Interviewer: The target is a BLUF domain-containing protein from Gammaproteobacteria, possibly just one domain of it. Its sequence is: MPIRAVAYVSEAVQPWSREGIDAMVERAASFNVQAGVTGVLFFDGVRFLQYFEGPEDGTSAVYHRIQGSSYHQDLVELCRGSVGRRILPY

The starting design, a 65-residue minibinder, is: MLKKLSKEEKIELARKIIKFIIKAHEEPGEDGPFYYDEDEEPDYPISPEEAKRLLEEFLENLEKQ

This is the structural model for those sequences.
């Protein structure tokens, strides 16, 4: 059964603390769970890297929401496709 | 649902994911970690060399935090 995965890098439009990143992720978690999407977000001080996986319609909805979000800019899609299995530990 | 991870656990997960993405760029198509429907083409907006450089720099920055 195909699982869709998406990865991207983007630039933050503002500085972020670790607590701010954790809060942003927690706010997104409800939508992602309902979409069947599991993901992870990393922040290196300047850029975000996100990877998420799930069913096709769920990953499309999550990605559309991410692309419309104002917390980042200059998004570069790194990969998008089907994977043989989920790689996130949950 | 994302689990709260220690700094070390985040770095290890980032490394795993970054290696996965780099492999997808280096081995597109059937030999890589991604596979596609018959009418779907891989579409990577940056070159494998650019992706590797960017992702390795990102990982280095994470490790320095």
């Amino acid at each position: 059964m195909p699982i869709r995965a998406v990865a991207y890098v983007s630039e933050a439009v503002q500085p972020w603390s670790r607590e701010g990143i954790d809060a942003m992720v927690e706010r997104a978690a409800s939508f992602n769970v309902q979409a069947g999407v599991t993901g992870v977000l990393f922040f290196d001080g300047v850029r975000f890297l996100q990877y998420f996986e799930g069913p096709e319609d769920g990953t499309s909805a999550v990605y559309h929401r991410i692309q419309g979000s104002s917390y980042h800019q200059d998004l570069v899609e790194l990969c998008r496709g089907s994977v043989g299995r989920r790689i996130l530990p949950y | 649902m994302l689990k709260k991870l220690s700094k070390e656990e985040k770095i290890e997960l980032a490394r795993k994911i970054i290696k996965f993405i780099i492999k997808a760029h280096e081995e597109p198509g059937e030999d890589g970690p991604f596979y596609y429907d018959e009418d779907e083409e891989p579409d990577y907006p940056i070159s494998p060399e650019e992706a590797k450089r960017l992702l390795e720099e990102f990982l280095e920055n994470l490790e320095k935090q």

Where does it sit?

Designer: Across the target's strands, on hydrophobic residues such as F42, L49, L78 and V83, with charged R4 and D44 nearby. The binder covers this site with two helices and the long loop between them. All structures and changes in binding here are computed, not measured.

Interviewer: Before I order F20M, does it hurt binding?

Designer: No, it's predicted to help. In the first helix, methionine keeps phenylalanine's contacts with target Y51 and I87 but leaves V83. Binder K16 also loses its hydrogen bond to the target backbone, so contacts alone don't explain the gain; perhaps a flexible chain fits more easily. F20M enters the parent sequence.

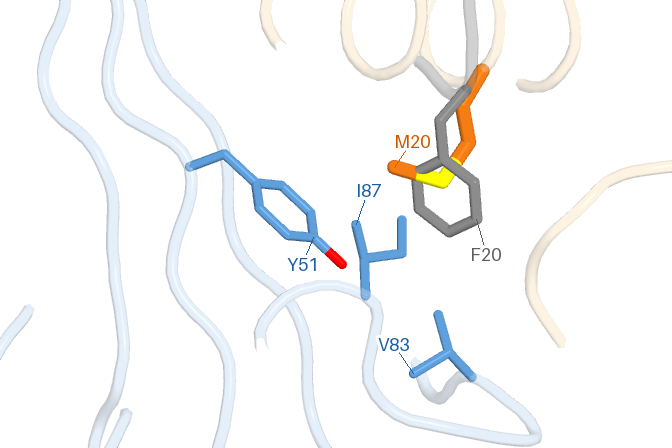
F20M beside target Y51, V83 and I87, with the old side chain gray, the new one orange and target residues blue. Each close-up shows one of several predicted models, with close polar atoms joined by dashes; the description keeps to bonds found in a majority of the models.

Interviewer: My colleague thinks I17V/K19E binds more poorly than the parent sequence. True?

Designer: The prediction agrees. Both sit in the first helix, where position 19 has no steady target contact either way. I17 touches target F42 and Y51, while the shorter valine reaches only Y51. That lost packing is a plausible cause, though the substitutions aren't separated.

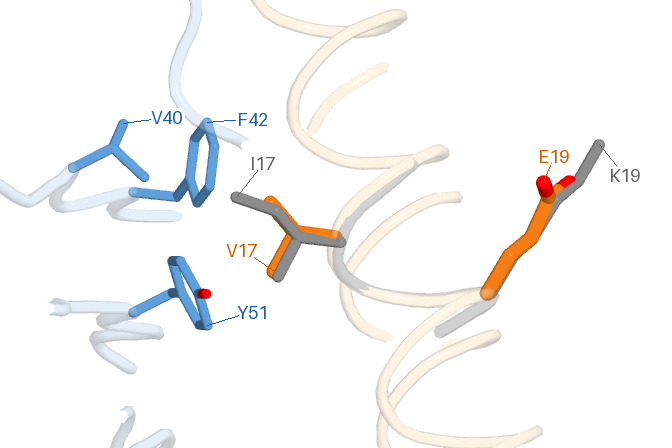
I17V and K19E, with target V40, F42 and Y51.

Interviewer: If the binder carried M20K/E40Q/Q65R, would binding get stronger?

Designer: No, it's expected to weaken. Lysine at 20 loses target Y51. Neutral glutamine at loop position 40 gives up the salt bridge to target R4, although binder D37 forms one instead. Arginine at the C-terminus touches target D44 and G45 but lacks glutamine's hydrogen bonds to the backbone of F43 and D44. Any of these could contribute.

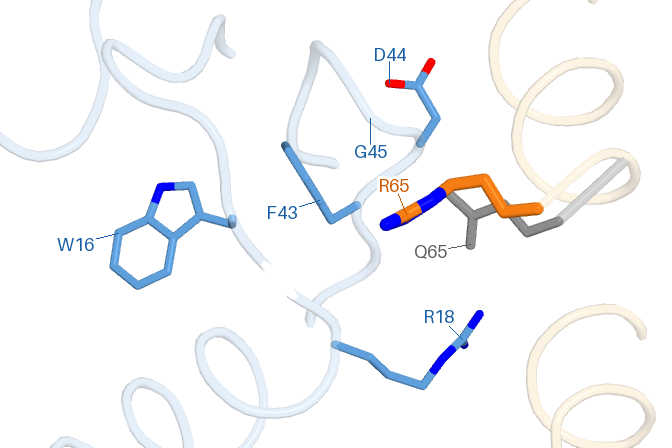
Q65R, with target W16, R18, F43, D44 and G45.

Interviewer: Verdict on H25R/F34L?

Designer: Beneficial, by prediction. In the first helix, H25 rests against target L78, whereas the longer arginine hydrogen-bonds to its backbone. In the loop, leucine trades phenylalanine's contact with target A5 for S82, keeping C79, G81 and V83. Binder Y44 also gains a hydrogen bond to the backbone of target R80. Those new bonds may explain the gain, but the credit belongs to the pair, and both carry forward.

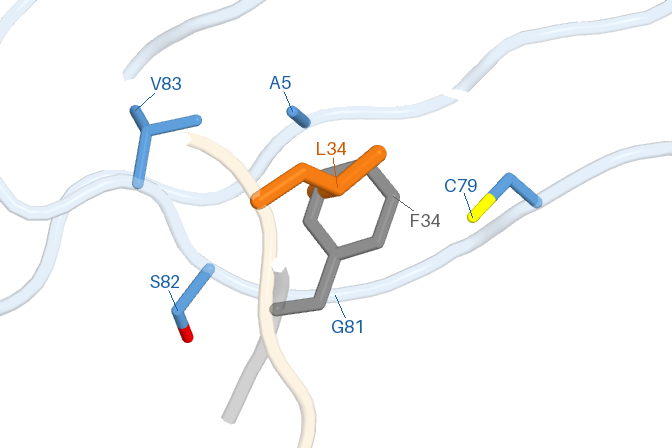
F34L, with target A5, C79, G81, S82 and V83.

Interviewer: Before L2I goes on the order sheet, does it harm binding?

Designer: No, it's essentially neutral in the model. Near the binder's N-terminus, neither isomer holds a steady target contact. The parent sequence stays.

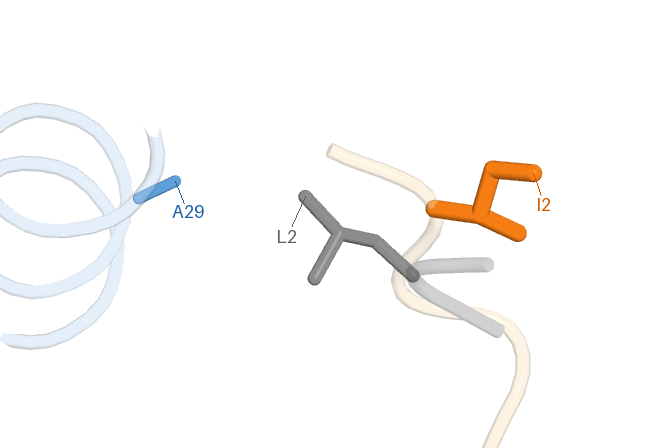
L2I, with target A29.

Interviewer: Is my colleague right that K10E/Y36I/I46Y binds less well?

Designer: No, predicted binding is comparable. Glutamate in the first helix keeps lysine's contact with target F42 and adds a salt bridge to R18. In the loop, isoleucine at 36 keeps target C79 but loses R80 and G81, while tyrosine at 46 adds L78 to V76. Gains and losses may cancel, and none is kept.

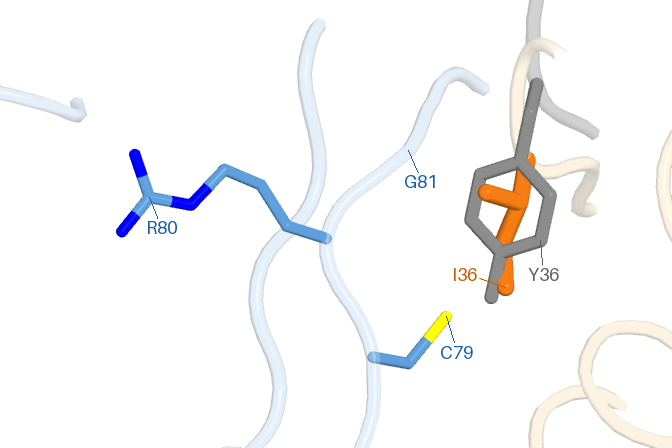
Y36I, with target C79, R80 and G81.

Interviewer: Would L2F/I18L/L62H strengthen binding?

Designer: No, it's predicted to weaken greatly. Phenylalanine at 2 only grazes target Y90, and leucine at 18 still meets L49. In the second helix, L62 lies against target F42, which the more polar histidine hardly reaches; binder L13 loses F42 too. I suspect the loss of cover on that ring, but can't single out one substitution.

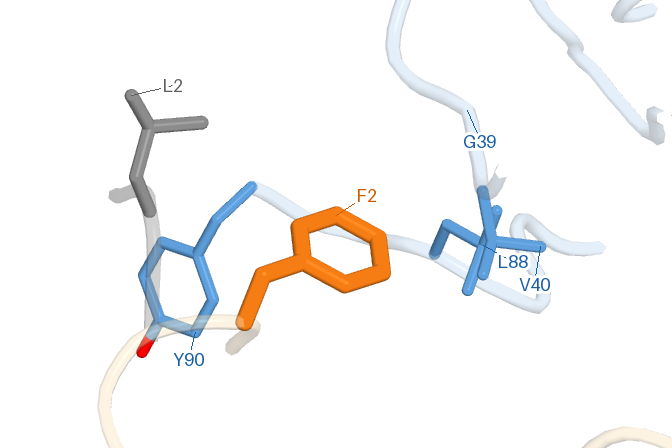
L2F, with the old binder overlaid on the new pose, and target G39, V40, L88 and Y90.

Interviewer: Your verdict on K10I/P42L/L55E?

Designer: Detrimental, as modelled. Position 10 still touches target F42, and loop position 42 loses only glancing contacts with E77 and R80. L55, in the second helix, lies on target L49 and L78; glutamate keeps only L78. Putting a charge against those leucines is probably costly.

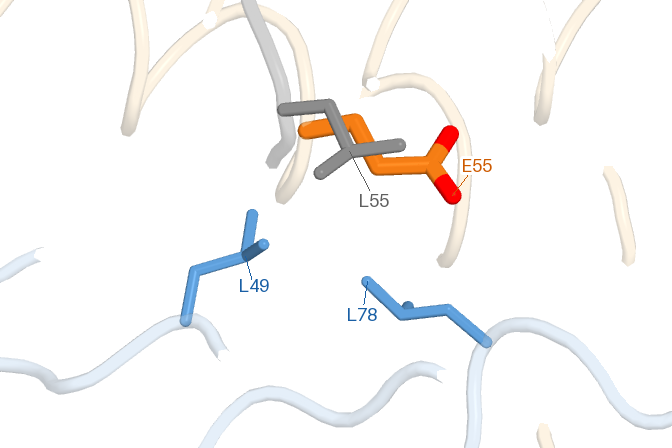
L55E, with target L49 and L78.

Interviewer: Before I order M1Y/P45H, will binding suffer?

Designer: Yes, it's expected to. At the N-terminus, tyrosine adds target P89 to methionine's contact with Y90. But histidine loses the loop proline's packing on target V76 and E77, and binder E40 ends up near the like-charged target E56. A shifted loop could be responsible.

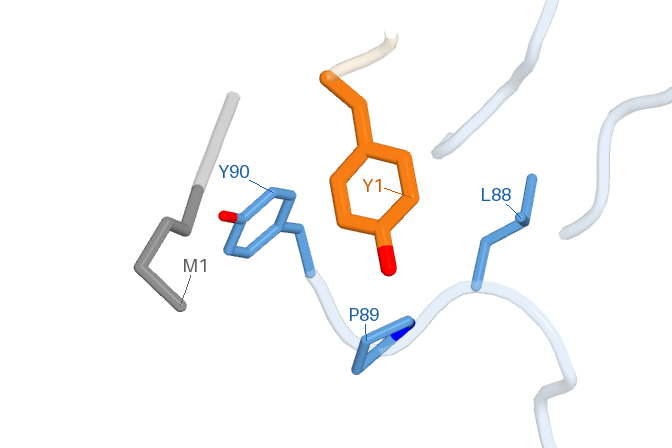
M1Y, with the old binder overlaid on the new pose, and target L88, P89 and Y90.

Interviewer: My colleague expects poorer binding from K3R/Y35V/P42K. Your opinion?

Designer: It's computed to be comparable. Positions 3 and 42 lose only faint contacts. Valine at loop position 35 drops tyrosine's packing on target S82 and V83 but keeps the backbone-to-backbone hydrogen bond with S82, which needs no particular side chain. Binder D37 may compensate, with a salt bridge to target R4 and a backbone hydrogen bond to R80. The parent sequence stands.

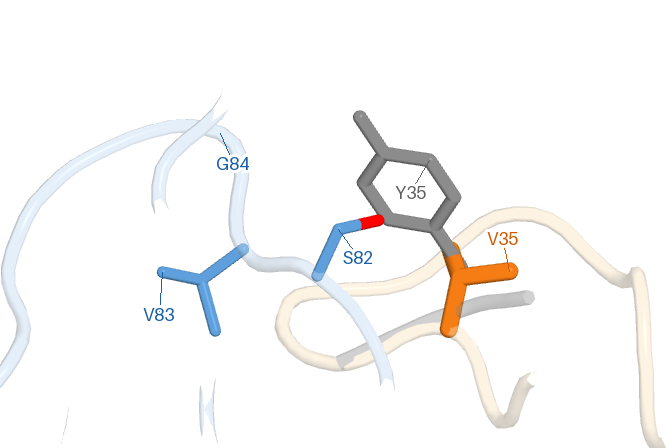
Y35V, with target S82, V83 and G84.

Interviewer: With K10E/Y36I/D43P, would binding get stronger?

Designer: Yes, the prediction is stronger. E10 still touches target F42, this time without the salt bridge, and I36 again keeps only C79. Loop position 43 has no steady target contact before or after, so contacts don't explain it. The earlier variant with I46Y in place of D43P was neutral, which hints that proline helps, perhaps by stiffening the loop or removing a charge. All three join the parent sequence.

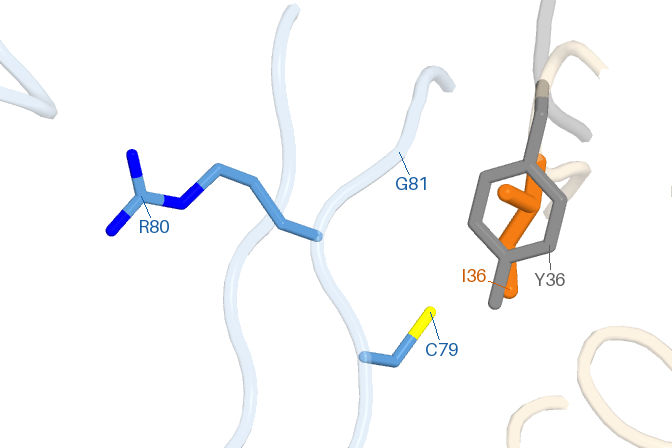
Y36I, with target C79, R80 and G81.

Interviewer: Verdict on S6N/E12K/P45K?

Designer: Neutral, in the model. Positions 6 and 12 stay off the target. Lysine at 45 loses proline's contact with target V76 at no evident cost, so that contact looks dispensable here. Nothing carries forward.

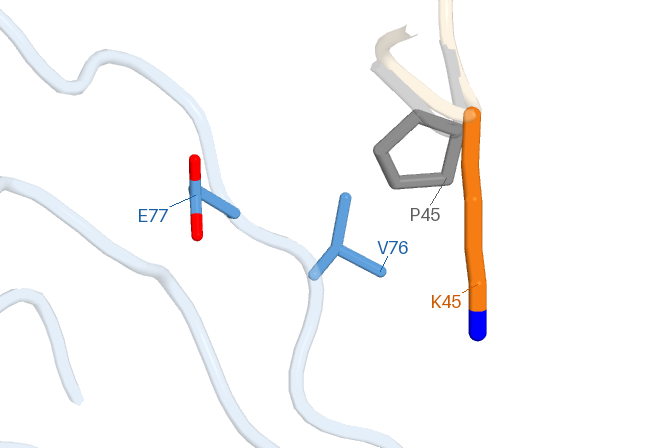
P45K, with target V76 and E77.

Interviewer: Before I put K3L/I46Y on order, does it hurt?

Designer: Yes, predicted binding suffers. Position 3, near the N-terminus, has no steady target contact as lysine or leucine, and tyrosine at 46 meets target V76 and L78 just as isoleucine does here. The contacts offer no explanation.

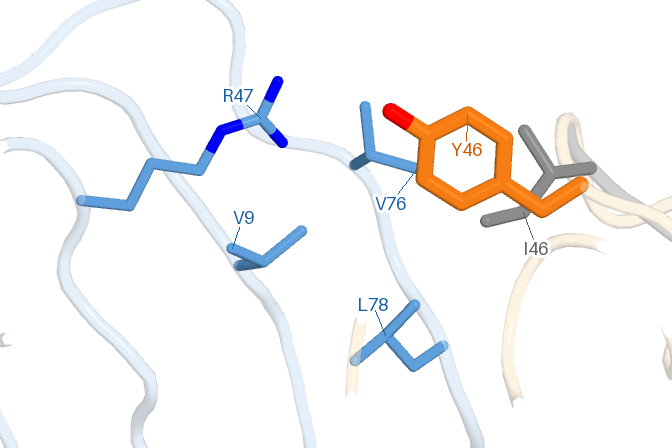
I46Y, with target V9, R47, V76 and L78.

Interviewer: Does L2I/S6N bind more poorly, as my colleague believes?

Designer: No, it's expected to bind similarly. Isoleucine merely brushes target Y90, where leucine has no steady contact, and position 6 stays clear of the target. Neither is adopted.

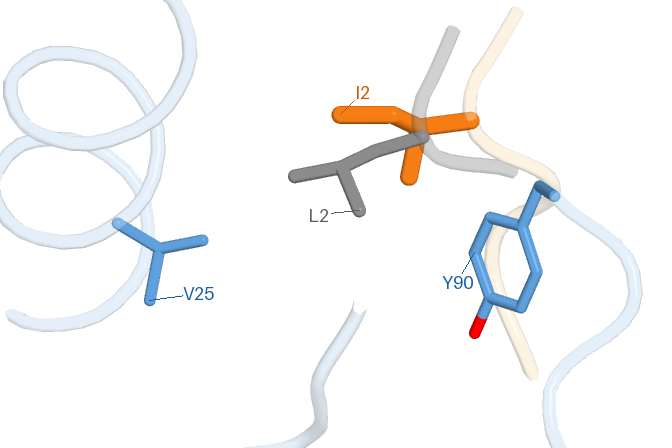
L2I, with target V25 and Y90.

Interviewer: If the binder carried E10D/A14V/L55R, would it bind more tightly?

Designer: No, far more weakly, by prediction. Positions 10 and 14 both still touch target F42. Arginine at 55 loses leucine's contacts with target L49 and L78, and binder Y44 loses its hydrogen bond to target R80. Both variants with a charge at 55 fare worse, suggesting it needs a hydrophobic side chain, though neither changes it alone.

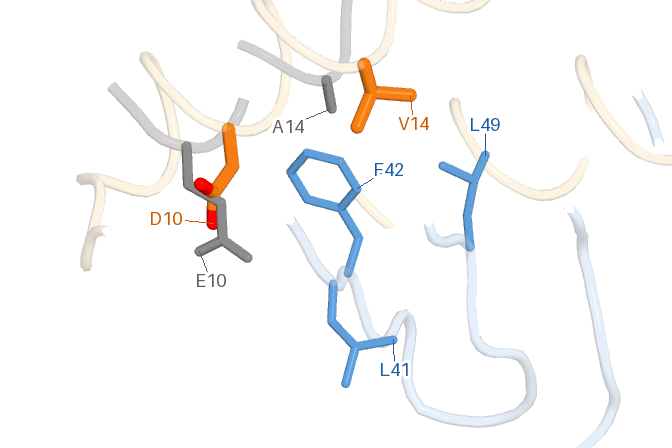
E10D and A14V, with target L41, F42 and L49.

Interviewer: Verdict on I46Y alone?

Designer: Predicted neutral. Either side chain covers target V76 and L78, so the ring seems to add nothing. This suggests the K3L/I46Y setback comes from K3L or the combination. I46 stays.

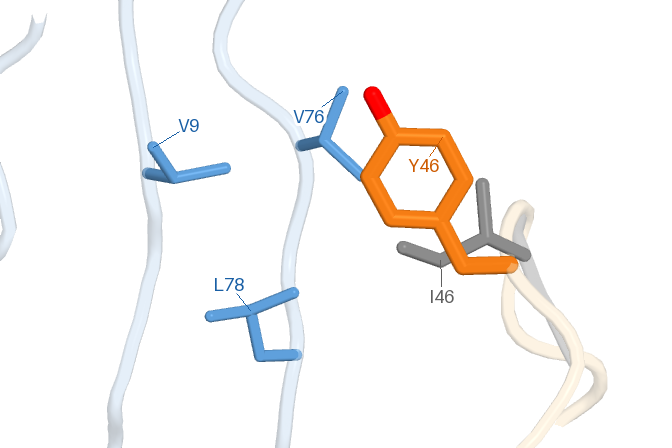
I46Y, with target V9, V76 and L78.

Interviewer: Which design comes out best?

Designer: The one carrying K10E/F20M/H25R/F34L/Y36I/D43P, with a confidently modelled interface and far better predicted binding than the start. Its sequence is: MLKKLSKEEEIELARKIIKMIIKAREEPGEDGPLYIDEDEEPPYPISPEEAKRLLEEFLENLEKQ

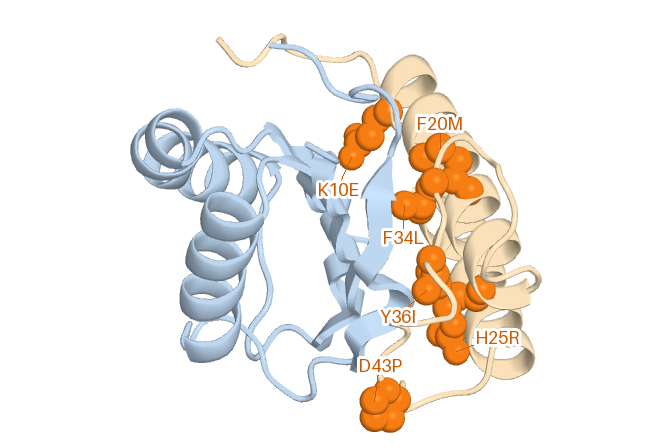
The final complex, with the target pale blue, the binder pale orange and side chains that differ from the start as orange spheres.

Interviewer: What does this target want from a binder?

Designer: The predictions favor hydrophobic cover on its strands: binder L13, A14 and I17 on target F42, binder I18 and L55 on target L49, and binder F58 across target F42, L49 and their neighbors. They prefer methionine to phenylalanine at 20, and arginine at 25 paired with leucine at 34.

Polar contacts complete the modelled interface. Binder R25, Y35 and Y44 hydrogen-bond to the target backbone at L78, S82 and R80, respectively. Binder E40 pairs with target R4, and binder N61 and Q65 hold target D44. The loop does well with proline at 43, in combination with E10 and I36, and accepts isoleucine or tyrosine at 46.

Judging from variants with several substitutions, the predictions argue against a charge at 20 or 55, a shorter side chain at 17, and histidine at 62.